The target is an acyl carrier protein from Bacteroidota, one of a family of small proteins that carry growing acyl chains between enzymes. The site is an acidic surface with exposed hydrophobic side chains, formed by helices, a short strand and adjoining loops.

Target sequence: MERNELLNEFKTRLRPYVTDKEVLEDFDEQTHLTNDLHINSAHVIDVVLDVENAFDILIDDASFEKITTVGSCIDLIIEKTAEKLQ

Starting binder, a nanobody: QVQLAESGGGLVQPGGSLRLSCSASGGSIIFRGMGWYRQAPGKQRELVASIDSRADGRTNYADSVKGRFTISRDNVEKRVYLEMNNLKPEDTAVYYCNAERLRADYWGQGTQVTVSS

Modelled complex:
Amino acid sequence: MERNELLNEFKTRLRPYVTDKEVLEDFDEQTHLTNDLHINSAHVIDVVLDVENAFDILIDDASFEKITTVGSCIDLIIEKTAEKLQ
Amino acid sequence: QVQLAESGGGLVQPGGSLRLSCSASGGSIIFRGMGWYRQAPGKQRELVASIDSRADGRTNYADSVKGRFTISRDNVEKRVYLEMNNLKPEDTAVYYCNAERLRADYWGQGTQVTVSS
């Protein structure tokens, strides 16, 4: 799956947790989940579980520090997808 | 590898209370939910209570324990608790901790709860 396709799919998975939908229209890889999208920190686990379902991957506790920007989340999805194919 | 450890079982008189605890160790794994099942002699294992890991913390209880049992969790410590009040002889069983993951469930070894005079 190409990176732009991953970005669009990830945006779909974030949408339920973003109150102001117009913020999603300015969405790029530098966008912060909490600072820019204002996703409540209590919902970070919800996002992780939705991503695990959507991409059929496993995300561990050690990866939580990487869940900051859209770009870092896409990098994590690619990393965990590669790990499951091994 | 993930291991679940139960504690808090024992012998108690009818009307008494017990608090079960379960902890997960041995891995950096995010569970979808945790809960308690029980199995009495000659019966099938049945769900007692579950709590999901999402922010809403949705709980589910068997009808036979509603109002008497309360499940709670500590996601940081990866623990789940079962407060059992007004215990009855029919609650006598081995209680198993369960943790749900995308592709697999994890189970503890079980802890015996006996409610008898």

All structures and binding effects described here are predicted by computation rather than measured. Numbering is sequential along each chain and follows no antibody scheme.

At the start, the binder's CDR1 loop meets target Asn53, Asp61 and Phe64, CDR2 meets target Tyr17, Asp46, Leu49 and Asp50, and CDR3 meets target Glu52, Asp56 and Leu58. Framework Lys78 forms a salt bridge with target Asp61. Each candidate is made from the running best and compared with it.

## Candidate 1

Leu102→Tyr in CDR3 is predicted to give a poorer binder than the starting design. The leucine rests against target Asp56, whereas the tyrosine variant cannot be placed reliably on the target. The larger, more rigid ring may be hard to accommodate.

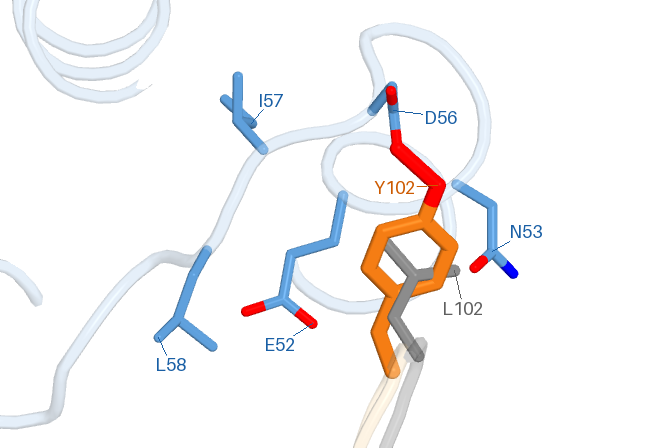
Leu102→Tyr, with the old side chain in gray, the new one in orange, and target residues including Glu52, Asp56 and Leu58 in blue. These views use one predicted model apiece and draw its polar contacts as dashes; the text goes by what most predictions agree on, which may be fewer bonds.

## Candidate 2

The computed outcome of Ser28→Asp in CDR1 is a destabilized complex. The serine lies against target Asp61, and no dependable binding geometry emerges for the variant. Repulsion between neighboring carboxylates is a plausible cause.

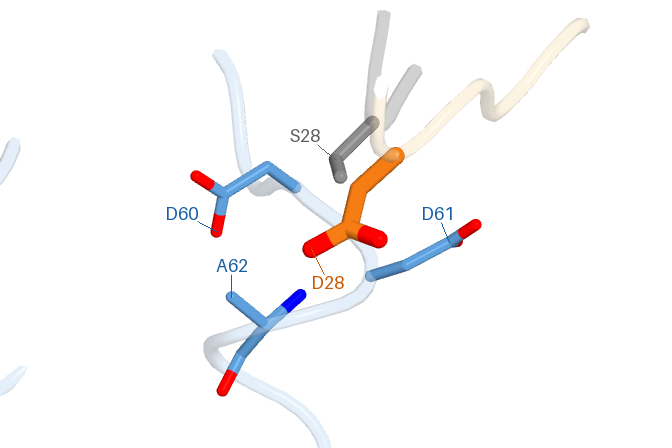
Ser28→Asp, laid onto the earlier pose beside target Asp60, Asp61 and Ala62.

## Candidate 3

Variant Arg103→His shows a predicted gain in affinity and becomes the running best. The CDR3 arginine only grazes target Asp56 and Leu58, while histidine hydrogen-bonds to Asp56, perhaps because its shorter side chain places a donor at a suitable distance. CDR1 also gains contacts: binder Ser28 hydrogen-bonds to the backbone of target Asp61 and Ala62, and binder Ile30 meets target Ile59.

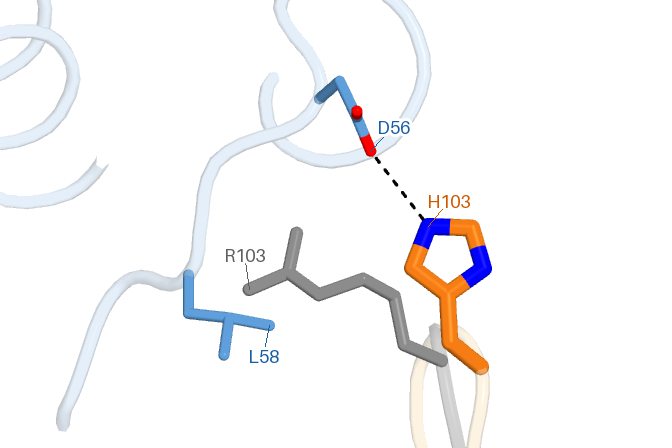
Arg103→His beside target Asp56 and Leu58.

## Candidate 4

In mutant Ser28→Gly, modelled target binding is diminished. Glycine lacks the hydroxyl that bonds to the backbone of target Asp61 and Ala62, and the variant's placement is uncertain. Those bonds may matter in this particular sequence.

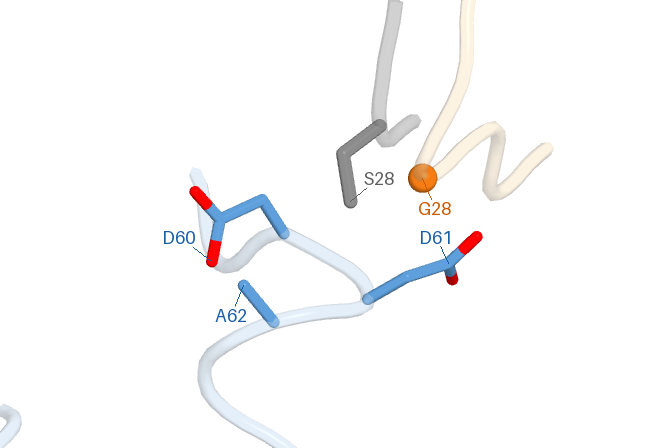
Ser28→Gly, laid onto the earlier pose near target Asp60, Asp61 and Ala62.

## Candidate 5

Ser28→Asn/Ser53→Arg makes predicted binding much stronger, and both replacements are carried forward. Binder Asn28 stays against target Asp61, with a backbone-to-backbone hydrogen bond in place of the serine's bonds. In CDR2, where serine hardly reaches target Ile45, arginine lies against both Ile45 and Leu49. Binder Arg54 also gains a salt bridge with target Asp46. Arginine's long aliphatic stem and positive tip plausibly suit a hydrophobic patch among acids, although neither replacement is tested alone.

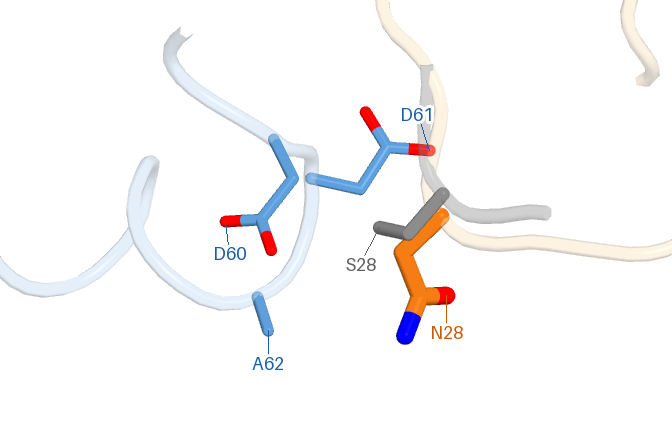
Ser28→Asn beside target Asp60, Asp61 and Ala62.

## Candidate 6

Computed binding for Arg53→Glu is much weaker. The nanobody adopts a different pose, and the arginine's contacts with target Ile45 and Leu49 give way to a glancing touch on Ala42. A negative charge is probably unwelcome near this acidic helix.

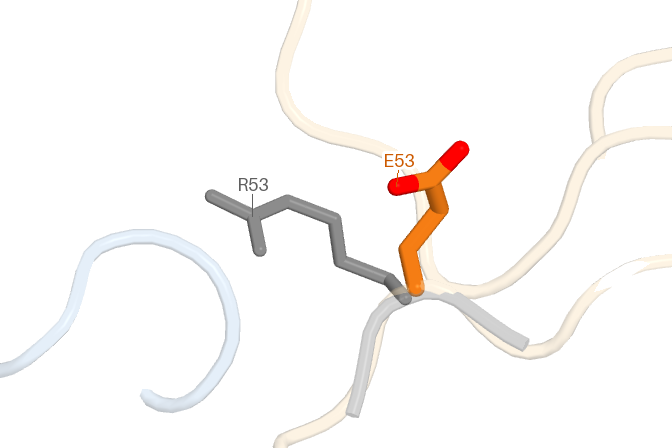
Arg53→Glu, with the old binder laid onto the new pose and no target residue close enough to draw.

## Candidate 7

Asn28→Lys/Ala55→Leu is expected to give a far poorer binder than the running best. Beforehand, binder Asn28 bonds to the backbone of target Asp61, while Ala55 in CDR2 touches target His43 and bonds through its backbone to target Asp46. The variant has no trustworthy pose. Leucine may crowd the helix, but its effect cannot be separated from the lysine's.

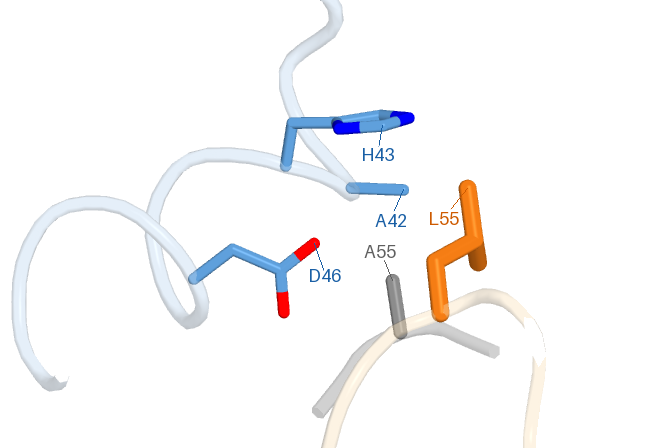
Ala55→Leu beside target Ala42, His43 and Asp46.

## Candidate 8

The predicted outcome of Asn28→Met/Arg53→Lys/Arg101→Ile/His103→Tyr is a greatly destabilized complex. The original residues span all three loops and contact target Asp61, Ile45, Leu49, Leu58 and Asp56. With no reliable structure for the variant, the contacts cannot single out a cause.

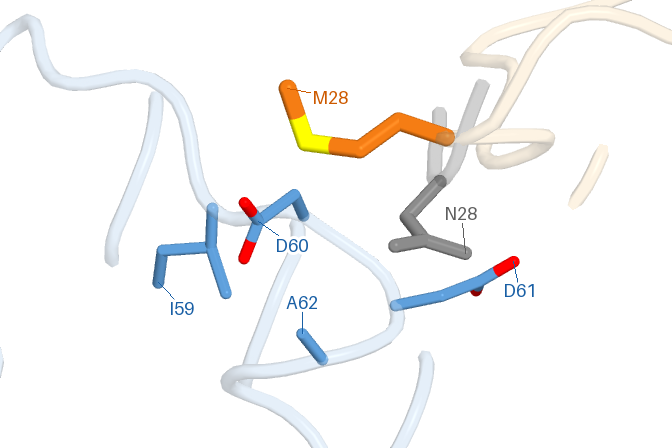
Asn28→Met, laid onto the earlier pose near target Ile59, Asp60, Asp61 and Ala62.

## Candidate 9

Variant Arg32→Leu shows a large loss in computed affinity. This CDR1 arginine leans on target Leu49, forms a salt bridge with Glu52 and hydrogen-bonds to Asn53. Leucine could supply only the nonpolar contact, which probably explains why the variant finds no settled position.

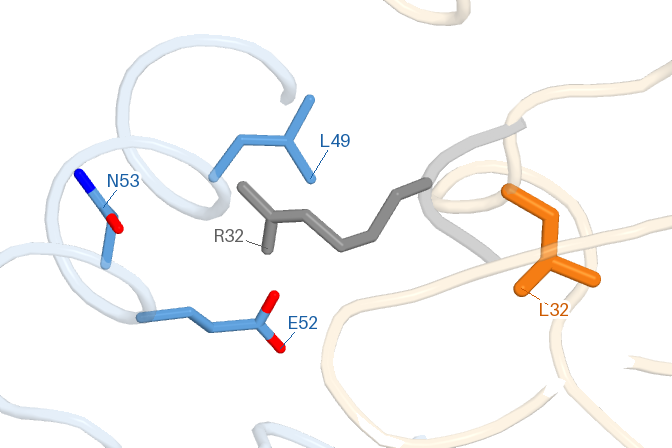
Arg32→Leu beside target Leu49, Glu52 and Asn53.

## Candidate 10

In mutant Asn28→Lys/Ile30→Phe/Arg54→Gly/Leu102→Ile, predicted binding is sharply diminished. In the running best, the two CDR1 residues cover target Ile59 through Asp61, binder Arg54 pairs with target Asp46 and Asp50, and binder Leu102 meets target Asp56 and Leu58. The variant's arrangement is unresolved. Glycine cannot form the salt bridges, though any of the replacements may contribute.

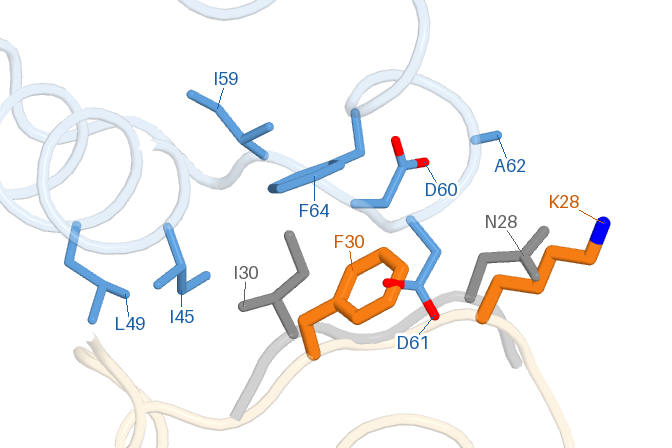
Asn28→Lys/Ile30→Phe, laid onto the earlier pose near target residues including Ile59, Asp61 and Phe64.

## Candidate 11

Asn28→Thr/Ile29→Leu/Arg101→Lys/Leu102→Tyr makes modelled binding much weaker. The original CDR1 pair sits by target Asp61 and the CDR3 pair by target Asp56 and Leu58, while the new contacts cannot be assigned. The tyrosine is a reasonable suspect, having been unfavorable alone in candidate 1.

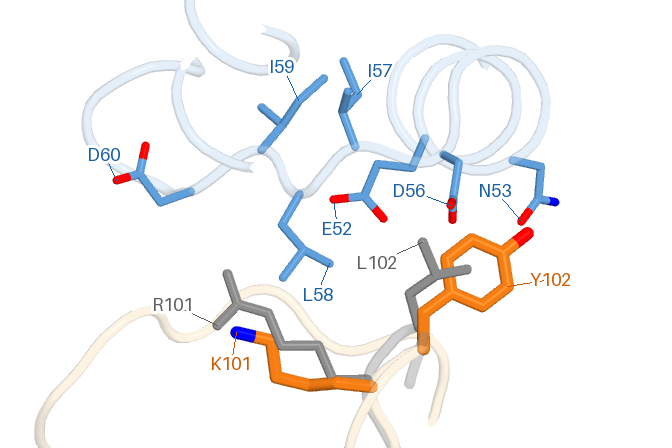
Arg101→Lys/Leu102→Tyr, laid onto the earlier pose near target residues including Glu52, Asp56 and Leu58.

## Candidate 12

Computed binding for Asn28→Gly/Asp52→Thr/Arg101→Ile/Ala104→Gly is tighter, and this candidate becomes the running best. Binder Gly28 keeps the backbone bond with target Asp61, which requires no side chain, and binder Ile101 keeps the contact with target Leu58. Binder positions 52 and 104 make no persistent contact before or after.

Elsewhere, binder Arg32 gains a hydrogen bond to the backbone of target Leu49, and binder Leu102 exchanges target Leu58 for Glu52 and Asn53. The loops may be settling differently, but no single replacement can be credited. Glycine at position 28 was unfavorable in candidate 4, so its effect seems to depend on the surrounding sequence.

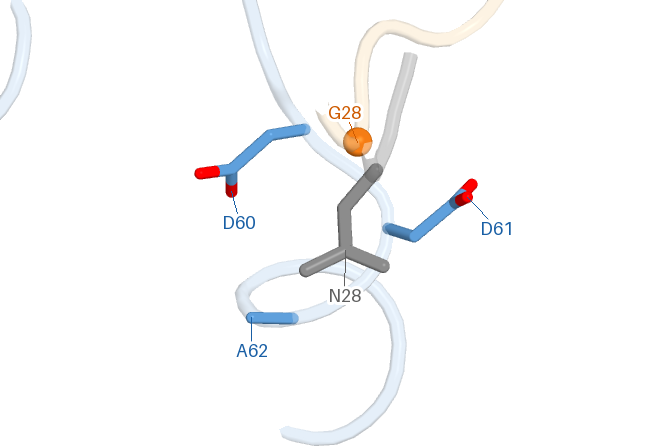
Asn28→Gly beside target Asp60, Asp61 and Ala62.

## Candidate 13

Ile29→Met in CDR1 is predicted to be on par with the running best and is not carried forward. Isoleucine merely brushes target Asp60, and methionine touches target Leu58 and Asp61 just as lightly, suggesting a peripheral position.

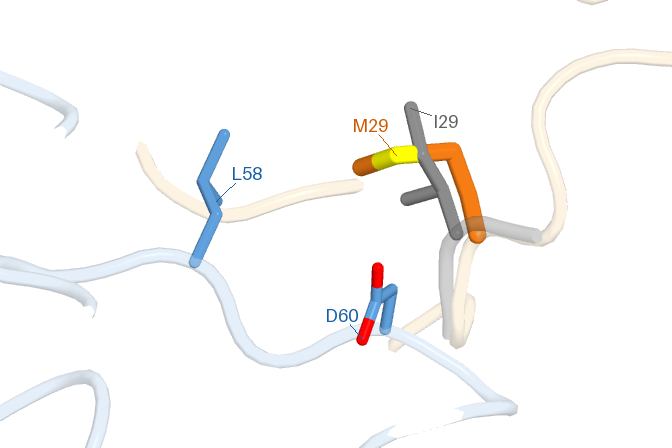
Ile29→Met beside target Leu58 and Asp60.

## Candidate 14

The modelled outcome of Gly28→Ser/Phe31→Leu/Ile101→Arg/His103→Arg is a strongly destabilized complex. Binder Ser28 retains the backbone bond with target Asp61, and position 31 has no lasting target contact in either form. Binder Arg101 only skims target Leu58, while Arg103 turns the hydrogen bond with target Asp56 into a salt bridge.

Elsewhere, binder Ile30 gains a backbone bond with target Ile59, and binder Leu102 shifts from target Glu52 to Leu58. Binder Arg32 loses its bond to the backbone of target Leu49, and binder Ala55 leaves target His43. These mixed changes do not clearly explain so large a setback, but they show that a new salt bridge does not guarantee improvement.

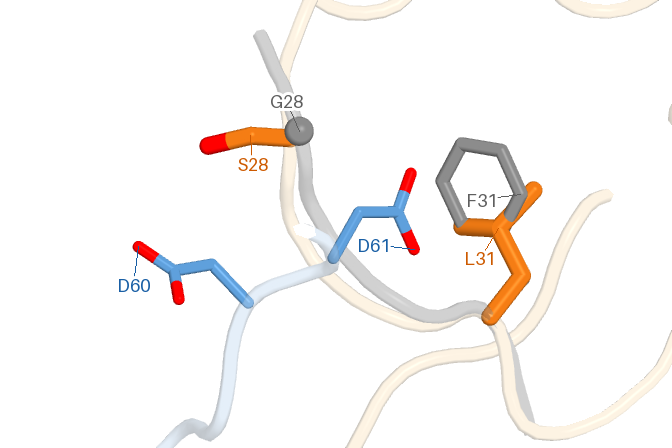
Gly28→Ser/Phe31→Leu with target Asp60 and Asp61.

## Candidate 15

Variant Ala55→Val/His103→Asp shows a large predicted loss in affinity. Valine preserves the alanine's contact with target His43 and backbone bond to Asp46, and adds packing against Asp46. Binder Asp103 loses the hydrogen bond to target Asp56 and scarcely reaches target Leu58. Repulsion from Asp56 is a plausible explanation, although a cost from valine is not excluded.

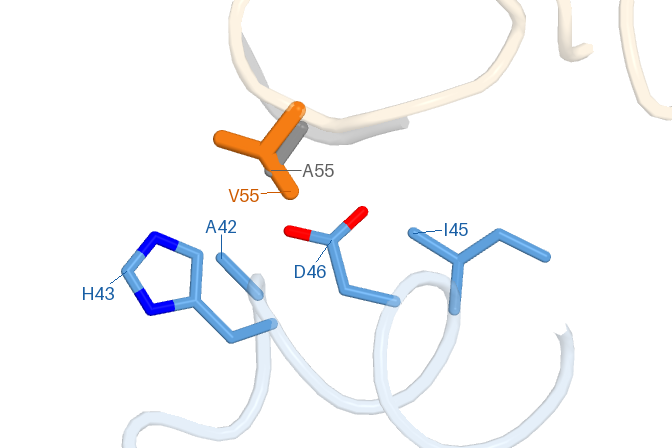
Ala55→Val beside target Ala42, His43, Ile45 and Asp46.

## Candidate 16

In mutant Arg53→Ile, computed target binding is diminished. The arginine in the running best rests on target Ile45, and isoleucine covers both Ile45 and Leu49, but binder Arg32 loses its bond to the backbone of target Leu49. Hydrophobic contact alone appears insufficient here, and arginine's charge or reach may also count.

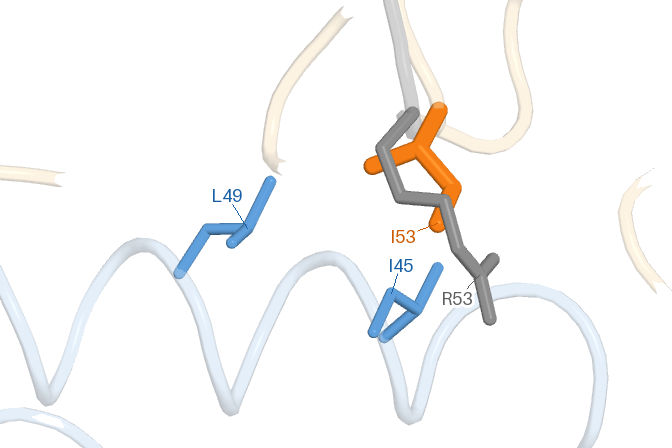
Arg53→Ile beside target Ile45 and Leu49.

## Candidate 17

Arg54→Leu/His103→Gly makes predicted binding much weaker. Binder Arg54 lies along target Asp46 and Leu49 and forms salt bridges with Asp46 and Asp50, while binder His103 bonds to target Asp56. Neither replacement can reproduce these polar side-chain interactions, which may be why no well-defined complex emerges.

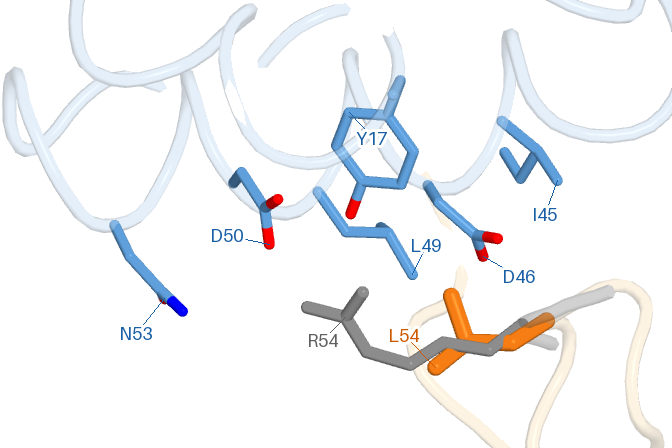
Arg54→Leu, laid onto the earlier pose near target residues including Asp46, Leu49 and Asp50.

## The final design

Candidate 12 is the best overall, with a confidently modelled interface and far better predicted binding than the start. It carries Ser28→Gly/Asp52→Thr/Ser53→Arg/Arg101→Ile/Arg103→His/Ala104→Gly.

Final sequence: QVQLAESGGGLVQPGGSLRLSCSASGGGIIFRGMGWYRQAPGKQRELVASITRRADGRTNYADSVKGRFTISRDNVEKRVYLEMNNLKPEDTAVYYCNAEILHGDYWGQGTQVTVSS

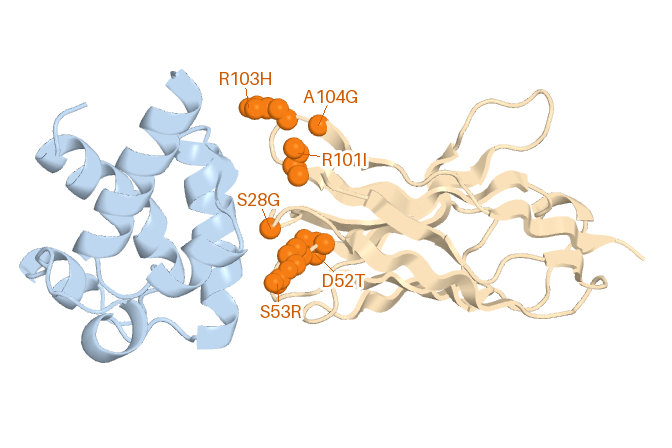
The whole final complex, with the target in pale blue, the binder in pale orange, and side chains that differ from the start as orange spheres.

The predictions favor a binder that meets the acidic helix with long, positively charged side chains: Arg32 at target Leu49, Glu52 and Asn53, Arg54 at target Asp46 and Asp50, and Arg53 over target Ile45. Beside them, the small binder Ala55 bonds through its backbone to target Asp46.

Along the strand and loops, the favored design combines aliphatic packing with well-placed polar groups. Binder Ile30 covers target Ile59 through Asp61 and Phe64, binder Ile101 meets target Leu58, and binder Leu102 lies against target Glu52, Asn53 and Asp56. Histidine is preferred at binder position 103 for its hydrogen bond to target Asp56, while target Asp61 is held by the binder's Lys78 and the backbone of Gly28.

The predictions disfavor acidic residues at binder positions 28 and 53, and probably 103. They also weigh against tyrosine at 102, possibly against added bulk at 55, and against exchanging the helix-facing arginines for purely hydrophobic side chains.